The target was a DUF5333 domain-containing protein from an unclassified Mesorhizobium, and the sequence used may be just one domain of it.

Target sequence: MKITLVLFMLIPATANANELADVVPSGSNPRIVRTVDFVNKLMATTMLCENAIGREQYQAARQIGLSRFTEYAGKEKALEYIKGIEQRFSADPRMMTMQKTADRLKCTERINDIYFEYSDL

Starting nanobody (VHH): QVQLVESGGGLVQAGGSLRLSCAASGSTLSDYAVGWYRQAPGKQRDFLAVIHTGGSTRYADSVKGRFTISRDNAKNTAYLQMNSLKVEDTAVYYCAARHVSPLLKLYWGQGTQVTVSS

Backbone model:
Amino acid sequence: MKITLVLFMLIPATANANELADVVPSGSNPRIVRTVDFVNKLMATTMLCENAIGREQYQAARQIGLSRFTEYAGKEKALEYIKGIEQRFSADPRMMTMQKTADRLKCTERINDIYFEYSDL
Amino acid sequence: QVQLVESGGGLVQAGGSLRLSCAASGSTLSDYAVGWYRQAPGKQRDFLAVIHTGGSTRYADSVKGRFTISRDNAKNTAYLQMNSLKVEDTAVYYCAARHVSPLLKLYWGQGTQVTVSS
């Protein structure tokens, strides 16, 4: 399965990789890099889908991200990174527009696709 | 909590076909998305396919056109039909299930061995 790239829609989340470089050294373990990708995708998707499926999925995604980034860089930097993701999502009018039209079935399937793809983590 | 048991693995000649089953107990599978994975020795676990509660499917590029995932909710079972098997399809195959609401952890079967001989 290829998860369609939503990176264009998640340009603020791509900037997360640059910010994360300050807290995760260059040349980090490929598993850590995949975990960052997983968290970025999951947080962005669950924020996009909040109106359709409720806040519970976003809360779970946020907790995963906070826990993993705290492990990498400590709580203060992890929170800063997580809040950066949230702020960039809120600031993107394309995300606000898509959030209004998010479909419950497609949201559930997409979130499941992410969990299935990153099940090794 | 759902329990998953894979079956249908075995030895098969290249070019042959095999159908794997993923039987669920403890819960009704109709509330779960079901996926199939495989892991060859020394390699990471690969995603192969998923079928959602509504019946939509998605496949990894490596198996698209050769493998078909399906479900039979009345039998509480999901299937992976594998056609045109190749030696590189040799692996332990796992099914996994995830509840659609709330989105909880992934439940795994114990795996079934598939060996493709040339």
């Amino acid at each position: 399965m290829k998860i369609t790239l939503v990176l264009f829609m998640l340009i603020p989340a791509t900037a997360n990789a640059n910010e994360l470089a300050d807290v995760v050294p260059s040349g980090s373990n490929p598993r850590i890099v995949r975990t960052v990708d997983f968290v970025n995708k999951l947080m962005a998707t669950t924020m996009l889908c909040e109106n359709a499926i409720g806040r519970e999925q976003y809360q779970a995604a946020r907790q995963i991200g906070l826990s993993r980034f705290t492990e990498y860089a400590g709580k203060e930097k992890a929170l800063e990174y997580i809040k950066g993701i949230e702020q960039r999502f809120s600031a993107d009018p394309r995300m606000m527009t898509m959030q209004k039209t998010a479909d419950r079935l497609k949201c559930t399937e997409r979130i499941n696709d992410i969990y299935f793809e990153y099940s090794d983590l | 909590q759902v329990q998953l048991v894979e079956s249908g693995g075995g030895l098969v000649q290249a070019g042959g076909s095999l159908r794997l089953s993923c039987a669920a107990s403890g819960s009704t599978l109709s509330d779960y998305a079901v996926g199939w994975y495989r892991q060859a020795p020394g390699k990471q676990r690969d995603f192969l396919a998923v079928i959602h509660t509504g019946g939509s499917t998605r496949y990894a590029d490596s198996v698209k056109g050769r493998f078909t995932i399906s479900r039979d909710n009345a039998k509480n079972t999901a299937y992976l039909q594998m056609n045109s098997l190749k030696v590189e399809d040799t692996a332990v195959y796992y099914c996994a299930a995830r509840h659609v609401s709330p989105l909880l952890k992934l439940y795994w079967g114990q795996g079934t061995q598939v060996t493709v001989s040339s």

The starting site was a largely helical stretch near the target's C-terminus, comprising the acidic Glu109 and Asp113, the polar Asn112 and Ser119, and the aromatic Tyr115 and Phe116. The nanobody met it with all three CDR loops and with framework residues Tyr37, Phe47 and Trp108. Both chains are numbered sequentially, without an antibody numbering scheme. Every structure and binding outcome described here was computed, not measured.

## Mutant 1

In the binder, His52 to Asn was paired with Arg98 to His. His52, in CDR2, had packed against the target's Glu109 and hydrogen-bonded to Asp113. Arg98, in CDR3, had hydrogen-bonded to the target's Asn112 and lain against Tyr115 and Phe116. The pair was predicted to be very damaging, and no reliable pose emerged. Both replacements were smaller and may have fallen short of their partners, but their effects could not be separated.

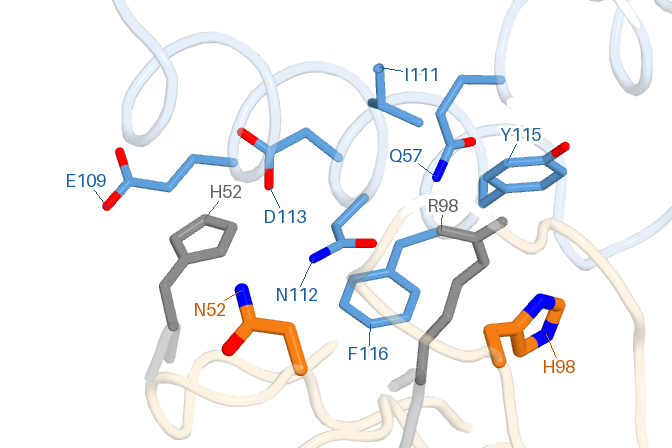
His52 to Asn and Arg98 to His near the target's Glu109, Asn112, Asp113 and Phe116, with old side chains gray, new ones orange and target residues blue. These views use one predicted model apiece and draw its polar contacts as dashes; a bond that most other predictions lack is treated as absent in the text.

## Mutant 2

Arg58 to Glu reversed the charge of a CDR2 residue that had formed a salt bridge with the target's Asp113. The modelled interaction got much weaker, with no dependable placement of the binder. The likely cause was the loss of that bridge, compounded by one carboxylate facing another.

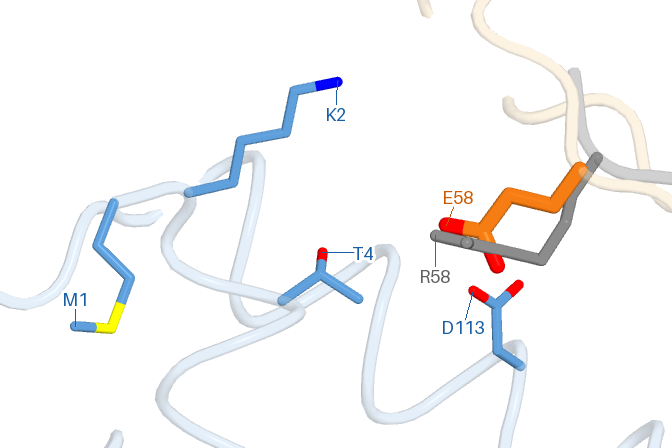
Arg58 to Glu, shown with the target's Asp113, Met1, Lys2 and Thr4.

## Mutant 3

This mutant combined Arg58 to Lys, Arg98 to Asp and Pro102 to Asn. The arginines had held the target's Asp113 and Asn112 respectively, while Pro102 in CDR3 had only grazed its Glu56 and Gln57. The modelled interaction weakened, and the pose was uncertain. Altering both arginines and freeing the loop from proline's constraint offered several possible causes.

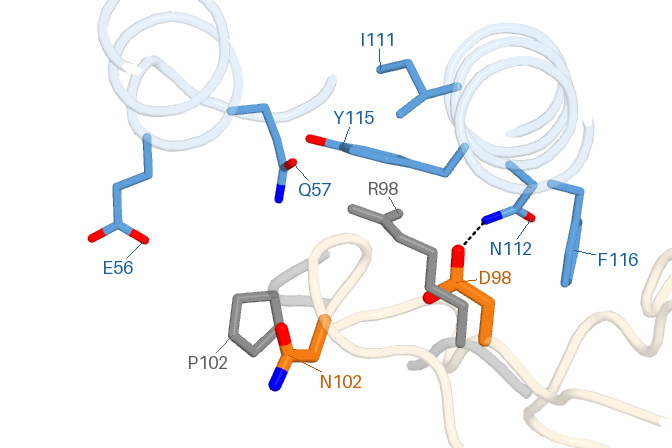
Arg98 to Asp and Pro102 to Asn near the target's Glu56, Gln57, Asn112 and Phe116.

## Mutant 4

Ala96 to Pro and Leu103 to Phe both fell in CDR3. Ala96 had brushed the target's Phe116, and Leu103 had no consistent partner. The pair was predicted to be tolerated, with no clear gain, and was not kept. Pro96 packed against the target's Phe116, Phe103 met Glu56, and the backbone of binder Val100 hydrogen-bonded to the target's Gln57. Added contacts alone did not make a better design.

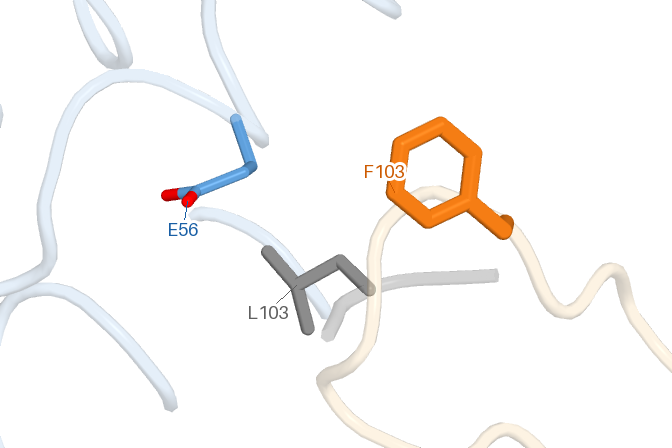
Leu103 to Phe beside the target's Glu56, with the old binder overlaid on the new pose.

## Mutant 5

His52 to Phe, Arg98 to Asn and Leu103 to Phe were made together. His52 had touched the target's Glu109 and Asp113, Arg98 its Asn112, Tyr115 and Phe116, and Leu103 nothing steadily. The combination was predicted to be advantageous and became the best design so far.

Phe52 gave up the hydrogen bond but lay across the target's Glu109, Asn112 and Asp113. Asn98 kept the bond to Asn112 and the packing on Phe116, while binder Leu106 took up contact with the target's Tyr115. Phe103 still had no stable partner. A compact amide at 98 may have fitted more easily than arginine, though no single mutation could be credited.

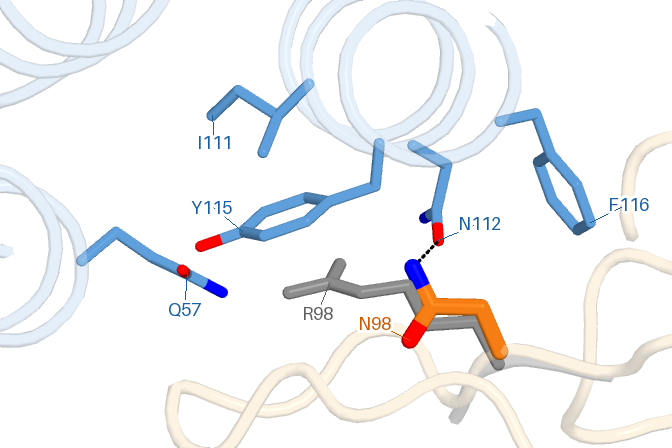
Arg98 to Asn among the target's Gln57, Ile111, Asn112, Tyr115 and Phe116.

## Mutant 6

Ala97 to Leu came with Asn98 to Lys. Ala97 had been at the fringe of the target's Phe116, and Asn98 had touched that ring and bonded to Asn112. The modelled interaction became far weaker, leaving no trustworthy pose. Leucine may have crowded the base of CDR3, or lysine may have been a poor substitute for the amide.

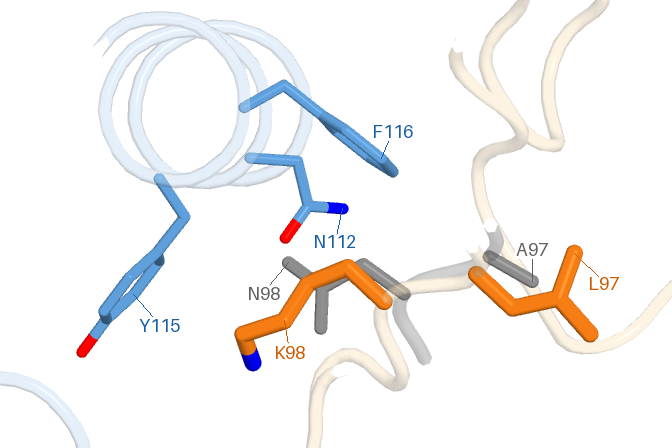
Ala97 to Leu and Asn98 to Lys beside the target's Asn112, Tyr115 and Phe116.

## Mutant 7

Ala97 to Phe was tested alone, at a residue that had only skimmed the target's Phe116. It was predicted to be severely damaging, and the binder found no convincing position. Light contact evidently did not mean spare room: a large side chain here probably disturbed the base of the loop.

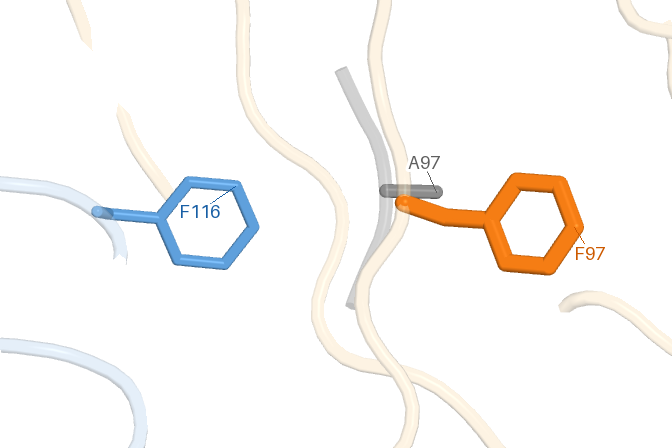
Ala97 to Phe next to the target's Phe116.

## Mutant 8

CDR3 received Ala96 to Trp, Val100 to Ser and Leu104 to Met. Val100 had packed against the target's Thr108, while Ala96 and Leu104 had lightly touched its Phe116 and Tyr115, respectively. The modelled interaction weakened sharply, with no reliable complex. Tryptophan may have been too large where the compact proline had been tolerated, although losing valine's packing could also have contributed.

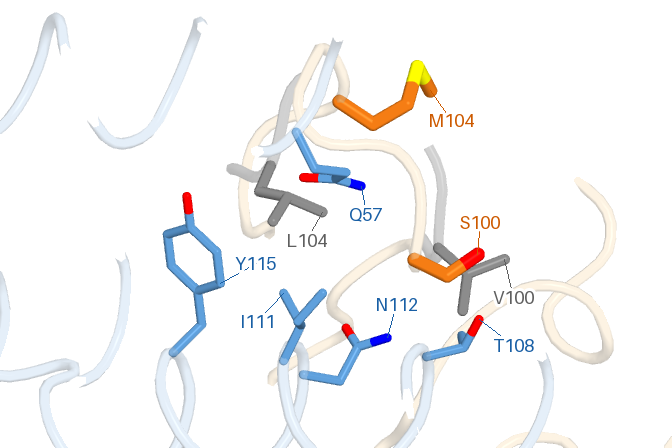
Val100 to Ser and Leu104 to Met, overlaid on the earlier pose near the target's Thr108, Ile111 and Tyr115.

## Mutant 9

Gly35 to Leu added a side chain to a CDR1 position that had made only glancing contact with the target's Phe116. The prediction was that this was highly damaging, and the pose became unreliable. Glycine probably left space that the target's ring needed.

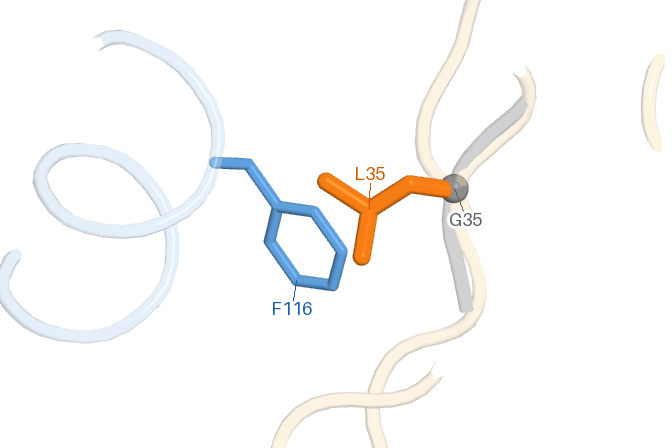
Gly35 to Leu, overlaid on the earlier pose beside the target's Phe116.

## Mutant 10

Ala33 to Met, Ala97 to Ile and Asn98 to Gln all enlarged residues around the target's Phe116. Ala33, in CDR1, and Asn98 had touched both that ring and the target's Asn112, while Ala97 had just reached the ring. The modelled interaction got much weaker, and no pose could be trusted. Crowding was plausible, but could not be assigned to one position.

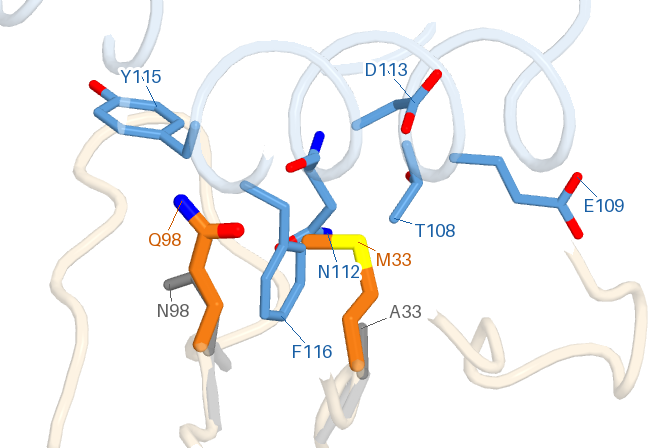
Ala33 to Met and Asn98 to Gln, overlaid on the earlier pose near the target's Asn112, Asp113, Tyr115 and Phe116.

## Mutant 11

Ser101 to Gly removed a CDR3 side chain that had scarcely met the target's Gln57. This was predicted to be very damaging, with no settled pose. So faint a contact did not explain the loss. Glycine may instead have made the loop too flexible.

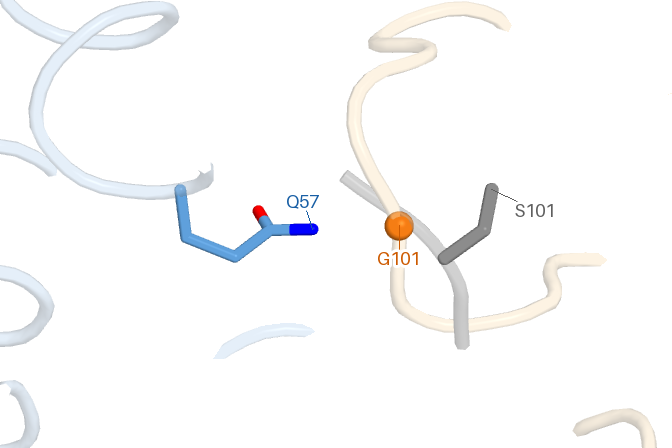
Ser101 to Gly near the target's Gln57.

## Mutant 12

Ser101 to Asn was combined with Phe103 to Met. The serine had grazed the target's Gln57, and the phenylalanine had lacked a steady contact. The modelled interaction got stronger, making this the best design so far.

Met103 packed against the target's Gln57, Thr108, Ile111 and Asn112, and its backbone hydrogen-bonded to Tyr115. The backbone of binder His99 gained a bond to the target's Asn112, while Asn101 only brushed Glu56. Flexible methionine may have helped the loop settle where a rigid ring had not, but neither mutation was tested alone.

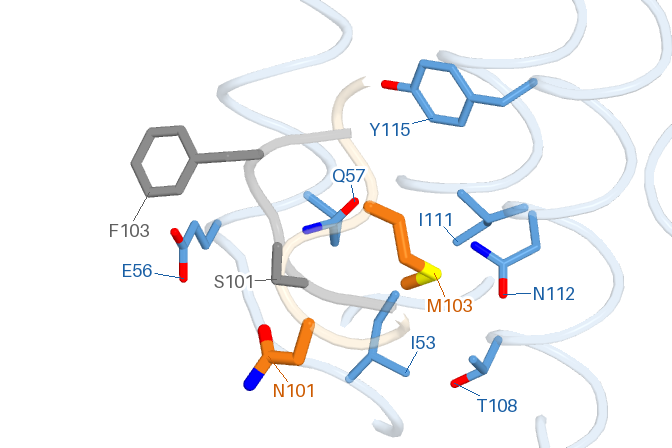
Ser101 to Asn and Phe103 to Met near the target's Glu56, Gln57, Thr108, Ile111 and Tyr115, with the old binder overlaid on the new pose.

## Mutant 13

Ala33 to Glu replaced a methyl group that had rested against the target's Asn112 and Phe116. The modelled interaction was far weaker, and the binder could not be placed reliably. Glutamate probably brought too much bulk, along with a negative charge near the target's Asp113.

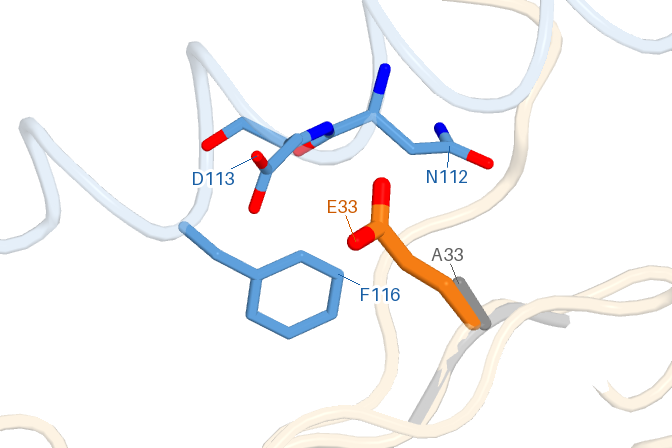
Ala33 to Glu, overlaid on the earlier pose beside the target's Asn112, Asp113 and Phe116.

## Mutant 14

Ser56 to Lys accompanied Asn98 to Asp. Ser56, in CDR2, had hydrogen-bonded to the target's Glu109, and Asn98 by now packed only against Phe116. Together they were predicted to be strongly damaging, with no credible pose. Lysine might have complemented the glutamate, but its length could have been awkward, or aspartate's charge could have been costly beside the aromatic ring.

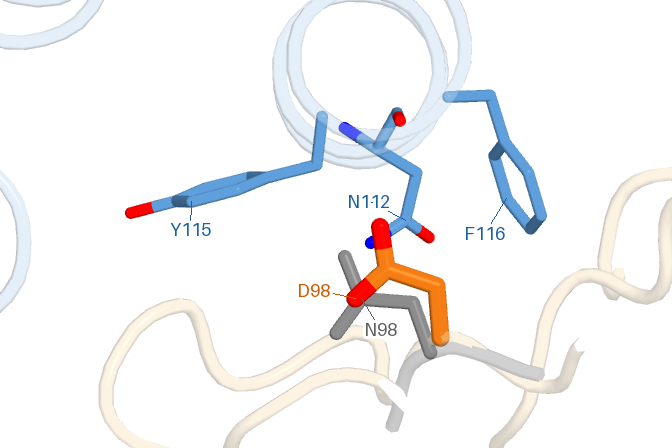
Asn98 to Asp, overlaid on the earlier pose near the target's Asn112, Tyr115 and Phe116.

## Mutant 15

Phe52 to His restored the original residue where phenylalanine had covered the target's Glu109, Asn112 and Asp113. The modelled interaction was essentially unchanged, and Phe52 was retained. His52 packed against the target's Glu109 and hydrogen-bonded to its backbone and to Asp113, while binder Leu106 picked up the target's Ser119. Either ring seemed to serve, which suggested that mutant 5 owed its gain more to its other mutations.

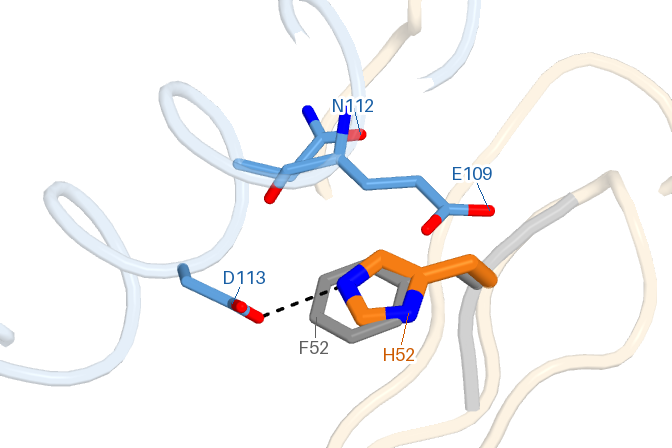
Phe52 to His beside the target's Glu109, Asn112 and Asp113.

## Mutant 16

Ala96 to Phe put an aromatic ring where alanine had lightly touched the target's Phe116. The mutation was predicted to be severely damaging and yielded no dependable pose. Taken with the tryptophan and proline mutants, this suggested room for only a compact residue at 96.

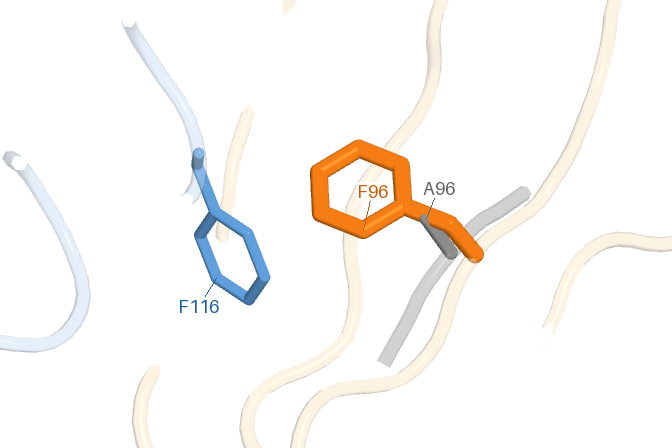
Ala96 to Phe next to the target's Phe116.

## Mutant 17

This mutant carried Phe52 to Ile, Arg58 to Gln and Asn101 to Arg. Phe52 had spanned the target's Glu109, Asn112 and Asp113, Arg58 had paired with Asp113, and Asn101 had skimmed Glu56. The modelled interaction weakened greatly, and the pose was unresolved. Neutral glutamine could not form the salt bridge, a likely cause, though the other mutations may have shared the blame.

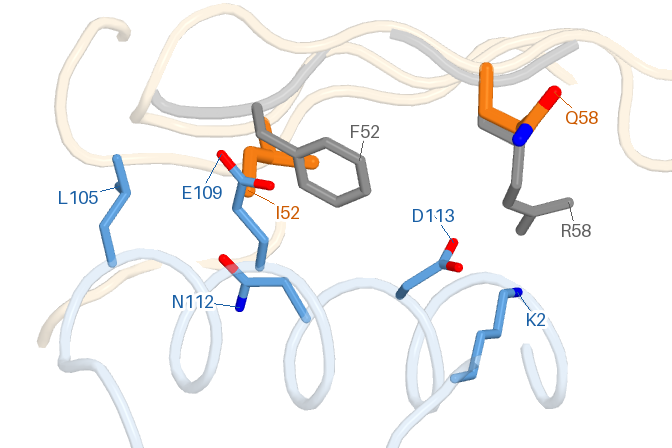
Phe52 to Ile and Arg58 to Gln, overlaid on the earlier pose near the target's Glu109, Asn112 and Asp113.

## Mutant 18

Ala33 to Ser added a hydroxyl to the residue lying against the target's Asn112 and Phe116. It was predicted to be advantageous, and the mutant became the best design so far.

Ser33 packed only against the target's Phe116. In CDR3, binder Leu104 gained contact with the target's Phe38, and Leu106 traded Tyr115 for Ser119. Serine was presumably small enough to fit where methionine and glutamate were not. It showed no hydrogen bond to the target, so the benefit may have come indirectly, through a shift in CDR3.

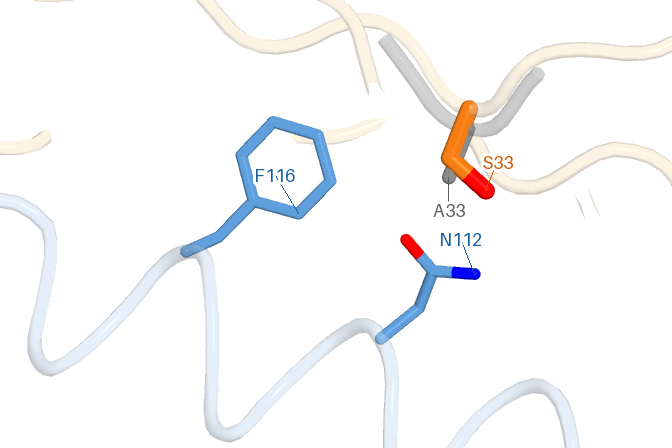
Ala33 to Ser beside the target's Asn112 and Phe116.

## Mutant 19

Arg58 to Lys, this time alone, kept the positive charge of the residue salt-bridged to the target's Asp113. The modelled interaction got far weaker, and no reliable pose remained. Charge alone appeared insufficient, probably because arginine's longer reach and flat, hydrogen-bonding guanidinium group suited this carboxylate.

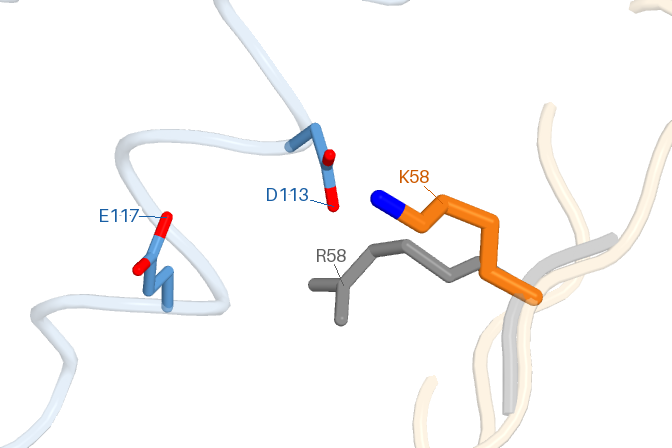
Arg58 to Lys, overlaid on the earlier pose near the target's Asp113 and Glu117.

## The final design

Mutant 18 was the best overall, differing from the start by Ala33 to Ser, His52 to Phe, Arg98 to Asn, Ser101 to Asn and Leu103 to Met. Its modelled interaction was much stronger than the starting one, although confidence in the interface was only moderate.

Final sequence: QVQLVESGGGLVQAGGSLRLSCAASGSTLSDYSVGWYRQAPGKQRDFLAVIFTGGSTRYADSVKGRFTISRDNAKNTAYLQMNSLKVEDTAVYYCAANHVNPMLKLYWGQGTQVTVSS

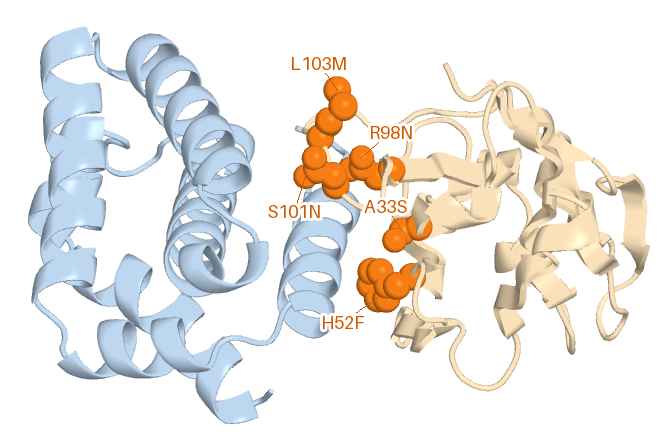
The whole final complex, with the target pale blue, the binder pale orange and side chains that differ from the start as orange spheres.

In that model, binder Asn101 and the backbone of Pro102 hydrogen-bonded to the target's Gln57. Pro102 also packed against the target's Gln57, Ile111, Asn112 and Tyr115, and Leu104 against its Phe38, Ile64 and Tyr115. Met103 was no longer among the main contacts, so the exact arrangement of CDR3 deserved caution.

## What the predictions favored

The interface centered on the target's Phe116, surrounded by binder Ser33, Tyr37, Val50, Asn98 and Leu106. Tyr37 also hydrogen-bonded to the target's Phe116 backbone and Ser119, with binder Trp108 packing against that serine. Around the ring, the predictions favored small binder residues: serine or alanine at 33, glycine at 35, and alanine at 96 and 97. Neutral asparagine at 98 featured in every improved design.

Facing the target's acidic Asp113 and Glu109, they favored arginine specifically at binder position 58 and accepted either phenylalanine or histidine at 52. Ser56 supplied a hydrogen bond to that glutamate. In CDR3, the best design combined polar Asn101 with nonpolar Pro102, Met103 and Leu104.

The changes to avoid, by these predictions, were replacing Arg58, even with lysine, adding bulk at 33, 35, 96 or 97, introducing an acid at 33 or 58, and putting glycine at 101.